Engineer: The target is nucleoside 2-deoxyribosyltransferase: MTKIYLSGPMTGYPESNYPAFQKATNELRDAGHIVYSPHEFMPAGKPTVDQLRKAFAAYCKFICEEAEAIVLLPGWENSLGVSAELALAKNCQLEIIFYTGN

The starting binder is a nanobody: EVQLLESGGGEVQPGGSLRLSCAASGFTFSSYVMHWYRQAPGKQREWVSTINLRGSTRYAESVKGRFTISRDNAKNTLYLQMSSLRAEDTAVYYCARHDTENVGSYVWGQGTLVTVKP

The predicted pose of the binder on its target:
Amino acid sequence: MTKIYLSGPMTGYPESNYPAFQKATNELRDAGHIVYSPHEFMPAGKPTVDQLRKAFAAYCKFICEEAEAIVLLPGWENSLGVSAELALAKNCQLEIIFYTGN
Amino acid sequence: EVQLLESGGGEVQPGGSLRLSCAASGFTFSSYVMHWYRQAPGKQREWVSTINLRGSTRYAESVKGRFTISRDNAKNTLYLQMSSLRAEDTAVYYCARHDTENVGSYVWGQGTLVTVKP
């Protein structure tokens, strides 16, 4: 039972990539993990800049205080948000897990 | 080849103590969150304890204050110190790490049997 932060690209994806986040979240929870996923905490509709900054601050707090591992969704390589979260995860010595079959 | 090999199981009386070891090889041990699980006869495998890369620990409520997880990264070894053992602690104990080839799964050891006699 690992405390997981789920990280992946949202901007520029169909449905903000929610299907990929939901699938990974379901699989990880079914395996008995504790999953923190940003797709469950984003406000409905188009969030304001203030809402996005508050959401990101909450993600960083979980990464730094609670998370034991970060799981990276496909497309993580080109996401500005993932690059910031991954830098925090590395500095906080989280296990780094790639969600893919490659 | 990734290998996890548990040892230190045996028979003990109620209130007794045992120390389990898990020797790891074939991967960078210090880069993985490590876990202990257990499986009693006829029951599902249950989470016992976790230790992360920073050495922070978490325990199932049923073992808090009685069991201590630790790791020695220099020896590639995970430990479980068990004390105040009860009949309910009788199980096969497994160490585990995340399975890099199948997200949401673990790589398991073969297990070591702990029997707490009545």

How does it sit?

Analyst: The structures and outcomes here all come from a prediction model, so real binding may differ. Numbering is sequential along each chain, with no antibody scheme.

Binder Y37, T50, R58 and Y106 hydrogen-bond to the backbone of target M1, while binder W47 rests against that residue and binder H35 engages target T2. Binder V33, N52 and R58 meet target E68, and binder Y32, V33, L53 and R54 line the target stretch from C92 to E95. From CDR3, H98, V103 and Y106 reach target I97, Y99 and H33, respectively.

Engineer: What does N102->R do?

Analyst: It is predicted to strengthen binding, and this variant becomes the incumbent. Neither side chain at this CDR3 position keeps a steady contact with the target, but binder G104 gains a backbone hydrogen bond to target H33. The benefit may be indirect, through how the loop settles.

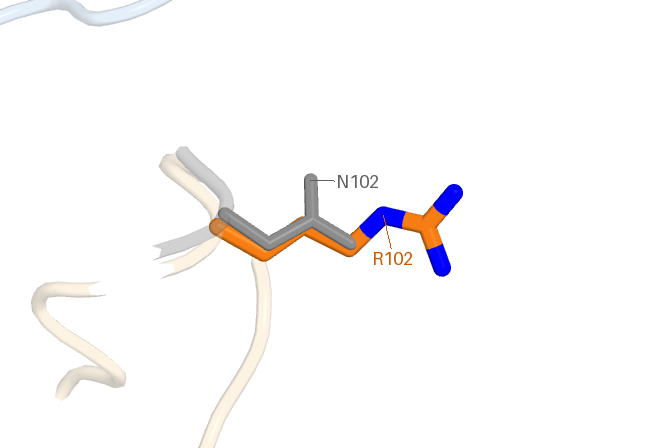
N102->R, with the old side chain gray and the new one orange; target residues, blue in close-ups, are too distant to appear here. Throughout, dashed lines are the polar contacts of just the one model drawn; the discussion ignores those that don't recur across predictions.

Engineer: And N52->S on top of that?

Analyst: Predicted affinity rises, so the incumbent now carries both substitutions. In CDR2, asparagine lies against target E68, whereas serine only grazes it. Binder R54 also stops packing against target C92. A smaller residue might ease crowding, but the contacts alone don't explain the gain.

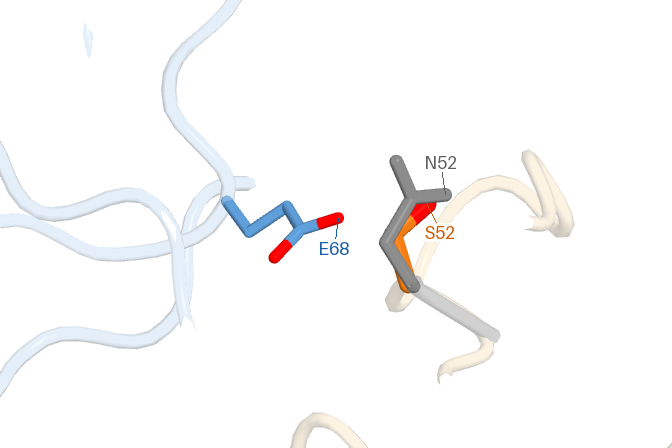
N52->S beside target E68.

Engineer: What about T50->R, also in CDR2?

Analyst: It is expected to hurt badly. Threonine hydrogen-bonds to the backbone of target M1, and with arginine the model cannot place the binder reliably. A long, charged side chain probably fits poorly among the binder residues surrounding the target's N-terminus.

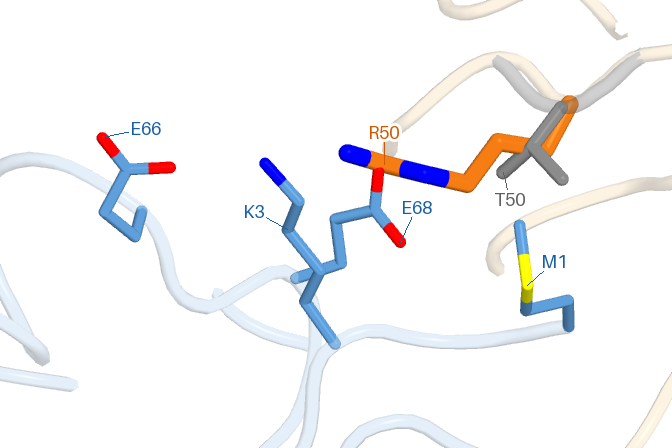
T50->R overlaid on the incumbent's pose, with target M1, K3, E66 and E68.

Engineer: How does G104->N fare in CDR3?

Analyst: This variant is expected to be a weaker binder than the incumbent. Glycine's backbone hydrogen bond to target H33 disappears, and asparagine merely brushes target E27 and A31. Glycine's flexibility may let the loop adopt the shape that bond requires.

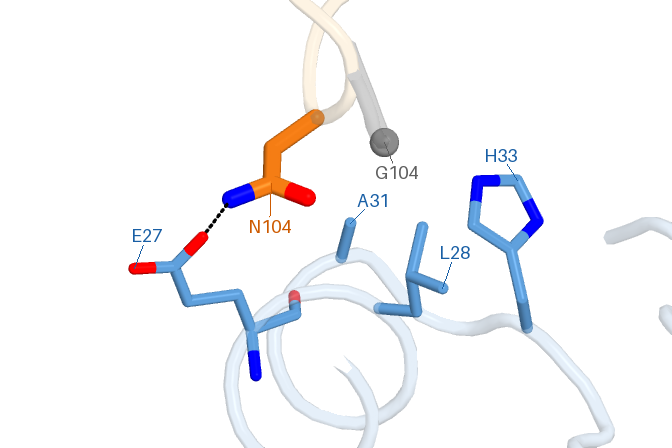
G104->N near target E27, L28, A31 and H33.

Engineer: And Y106->L, further along?

Analyst: Predicted affinity is about unchanged, and the incumbent keeps tyrosine. Tyrosine hydrogen-bonds to target T2 and the M1 backbone and leans on target H33, while leucine retains only a glancing touch with that histidine. Those contacts seem to add little net benefit, a reminder that a visible hydrogen bond can be dispensable.

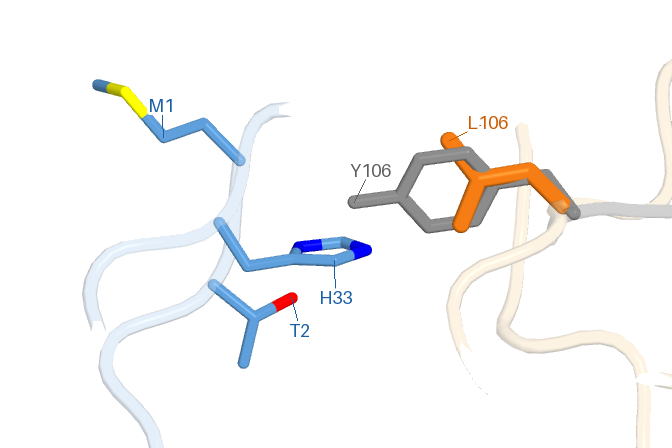
Y106->L with target M1, T2 and H33.

Engineer: What happens with H35->S in CDR1?

Analyst: By the model, it is far less likely to bind. Histidine both hydrogen-bonds to target T2 and packs against it, and the serine variant has no dependable placement. Serine can form hydrogen bonds too, but is probably too short to reach or fill this space.

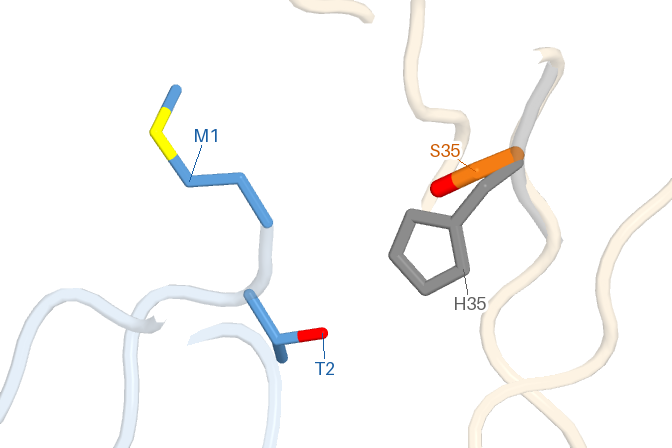
H35->S overlaid on the incumbent's pose, with target M1 and T2.

Engineer: What does L53->Q do in CDR2?

Analyst: Predicted affinity falls sharply. Leucine nestles against target Q93 and E95, whereas glutamine leaves the binder's position uncertain. Those target residues have polar tips but carbon-rich stems, which may explain why a nonpolar neighbor suits them.

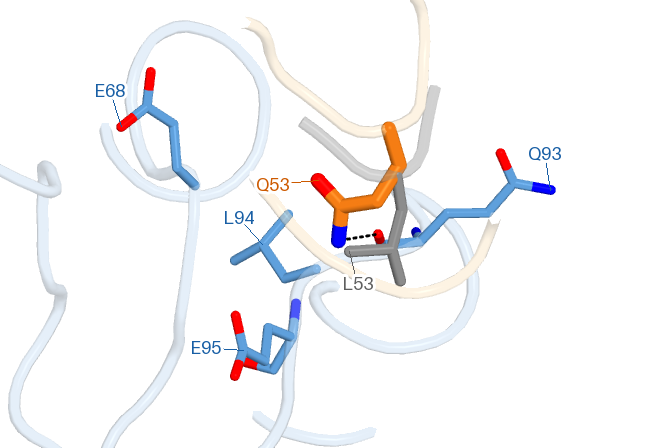
L53->Q among target E68, Q93, L94 and E95.

Engineer: And R58->I?

Analyst: It is predicted to weaken binding greatly. This CDR2 arginine forms a salt bridge with target E68, hydrogen-bonds to the target M1 backbone and lies along target K3, despite their like charges. No convincing complex emerges with isoleucine, plausibly because its side chain can supply neither polar interaction.

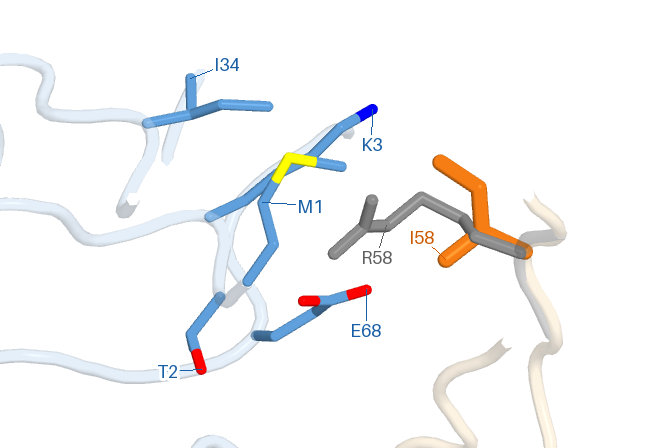
R58->I overlaid on the incumbent's pose, near target M1, K3 and E68.

Engineer: How about V33->A in the binder's CDR1?

Analyst: That is expected to be a much weaker binder. Valine presses against target E68 while its backbone hydrogen-bonds to target E95. The alanine variant cannot be placed with confidence. Alanine has the same backbone groups, so valine's side chain probably supplies packing that holds them in position.

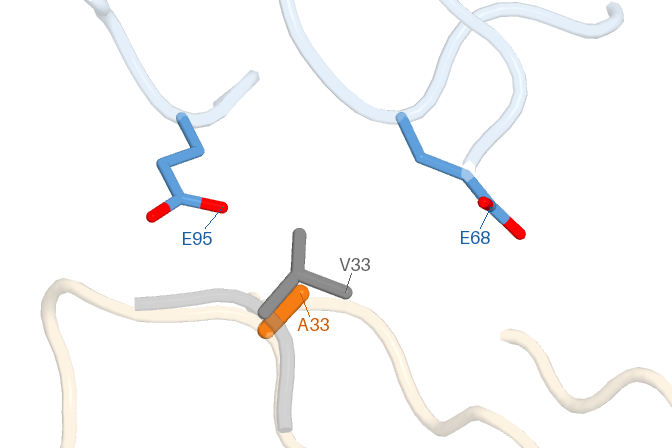
V33->A beside target E68 and E95.

Engineer: And V33->I?

Analyst: Predicted affinity falls far below the incumbent's. Isoleucine keeps valine's contacts and adds packing against target E95. However, binder Y32 loses its packing on that same residue, as does binder H35 on target T2. The extra carbon seems to gain a contact at its neighbors' expense.

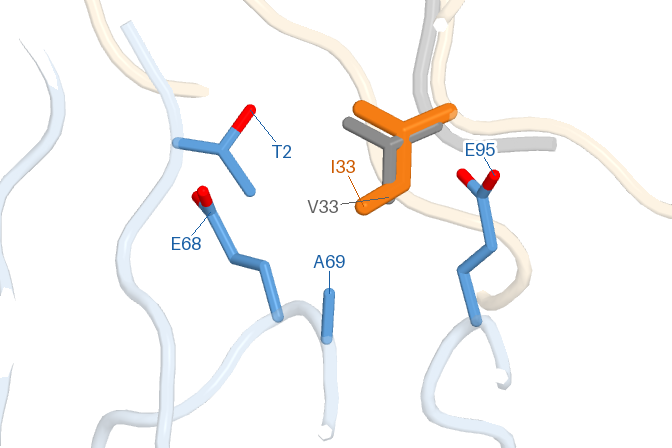
V33->I with target T2, E68, A69 and E95.

Engineer: What comes of H98->D in CDR3?

Analyst: The model makes this variant much less likely to bind. In the incumbent, histidine hydrogen-bonds to target E95 and sits against target I97. Aspartate yields no trustworthy arrangement, perhaps because it removes the ring and brings a negative charge near the target's glutamate.

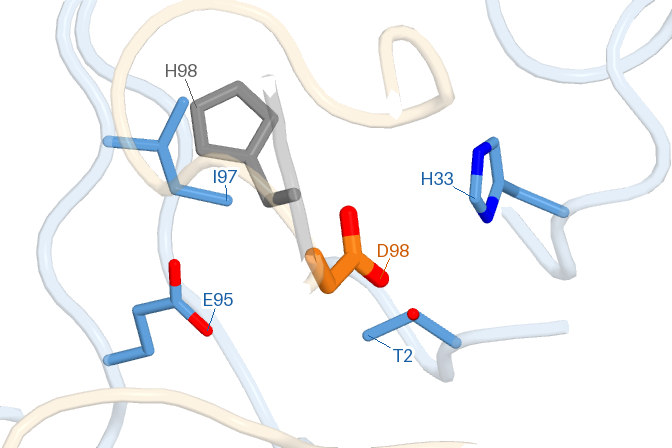
H98->D overlaid on the incumbent's pose, with target T2, H33, E95 and I97.

Engineer: Back at binder position 58, what about R58->Q?

Analyst: It is expected to hurt severely. The model finds no reliable fit to replace arginine's hold on target M1, K3 and E68. Glutamine can donate hydrogen bonds but is shorter and neutral, suggesting that polarity alone is insufficient.

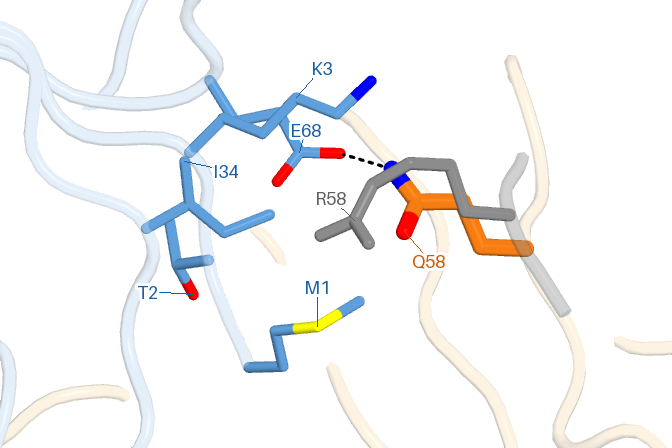
R58->Q near target M1, K3 and E68.

Engineer: And R58->Y?

Analyst: Predicted affinity drops steeply, and how the binder would sit is unclear. Tyrosine offers bulk and a hydroxyl, but its rigid, uncharged ring presumably cannot stand in for arginine's salt bridge to target E68.

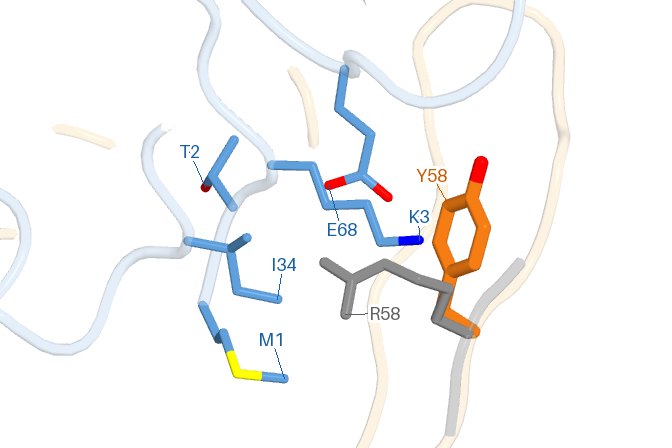
R58->Y overlaid on the incumbent's pose, near target M1, K3 and E68.

Engineer: How does V103->K fare?

Analyst: It is predicted to weaken binding by a wide margin. In the incumbent, this CDR3 valine tucks against target L28, on a helix, and target Y99, on a loop. Lysine leaves the complex unresolved, probably because a long, charged side chain is costly to bury against that hydrophobic patch.

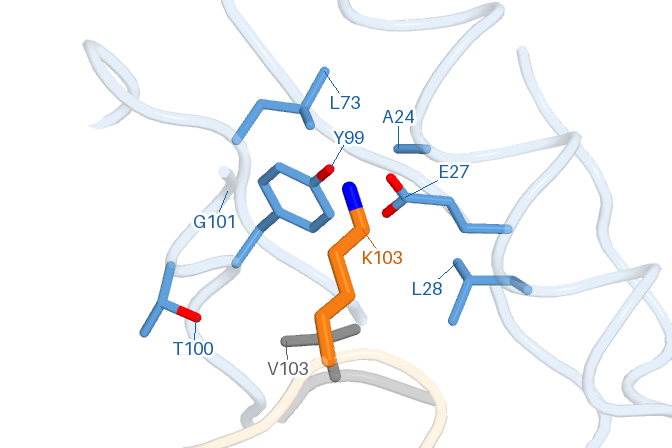
V103->K overlaid on the incumbent's pose, near target E27, L28, L73 and Y99.

Engineer: What does R58->S do?

Analyst: It gives what is expected to be a far weaker binder. The nanobody adopts a different pose, in which serine has no lasting target contact. Arginine's links to target M1 and E68 may therefore help set the binder's orientation. Isoleucine, glutamine, tyrosine and serine all lack its combination of reach and positive charge.

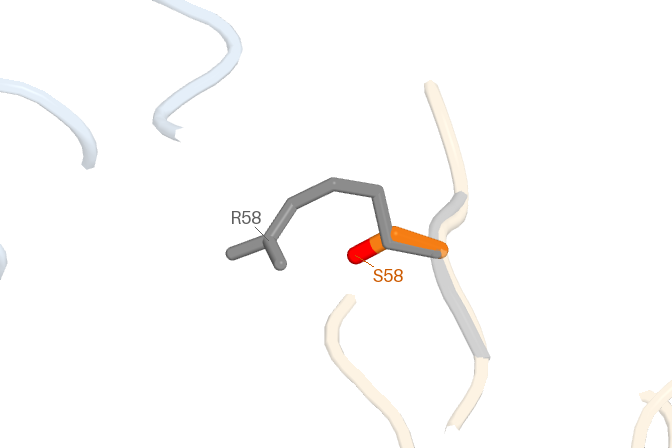
R58->S with the incumbent laid onto the variant's pose and no target residue near enough to draw.

Engineer: And V33->L?

Analyst: Predicted affinity falls, though less than with alanine or isoleucine. Leucine preserves valine's contacts and also packs against target E95. But binder H35 loses both its hydrogen bond and its packing with target T2, and binder T50 loses its bond to the target M1 backbone. With smaller and larger residues both faring worse, the space appears sized for valine.

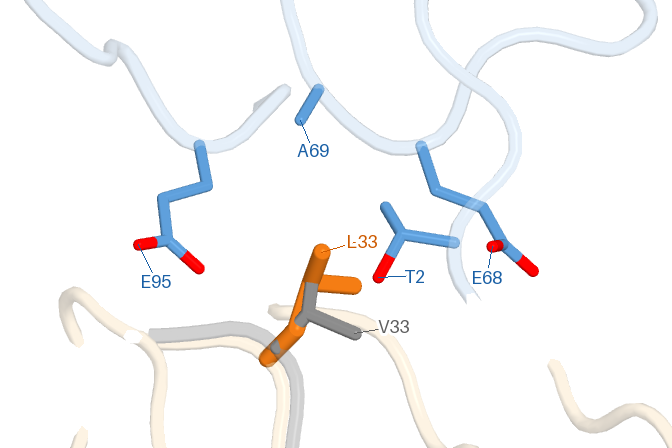
V33->L with target T2, E68, A69 and E95.

Engineer: Which design comes out best overall?

Analyst: The incumbent with N52->S/N102->R, which has a confidently modelled interface and is expected to be a much stronger binder than the start. Its sequence is: EVQLLESGGGEVQPGGSLRLSCAASGFTFSSYVMHWYRQAPGKQREWVSTISLRGSTRYAESVKGRFTISRDNAKNTLYLQMSSLRAEDTAVYYCARHDTERVGSYVWGQGTLVTVKP

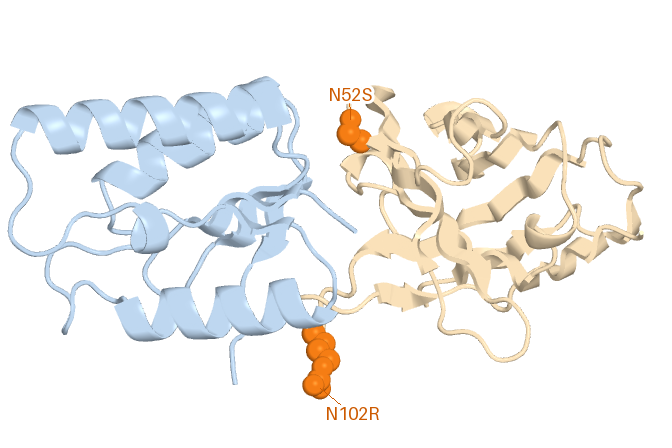
The whole final complex, with the target pale blue, the binder pale orange and binder S52 and R102 as orange spheres.

Engineer: So what does this target want from a binder?

Analyst: The predictions favor a close polar fit around target M1, T2 and E68, supplied by binder R58 with its long, positive side chain, H35 with its hydrogen-bonding ring, and compact T50. Around target E95, they favor a binder with valine at 33, nonpolar leucine at 53 and histidine at 98. Binder V103 suits the hydrophobic patch at target L28 and Y99, with glycine following it in the loop.

Serine at binder 52 and arginine at 102 are preferred despite little direct contact, and binder 106 tolerates leucine. The predictions argue against replacing binder R58 or G104, resizing V33, shortening H35, making L53 polar, or introducing arginine at 50, aspartate at 98 or lysine at 103.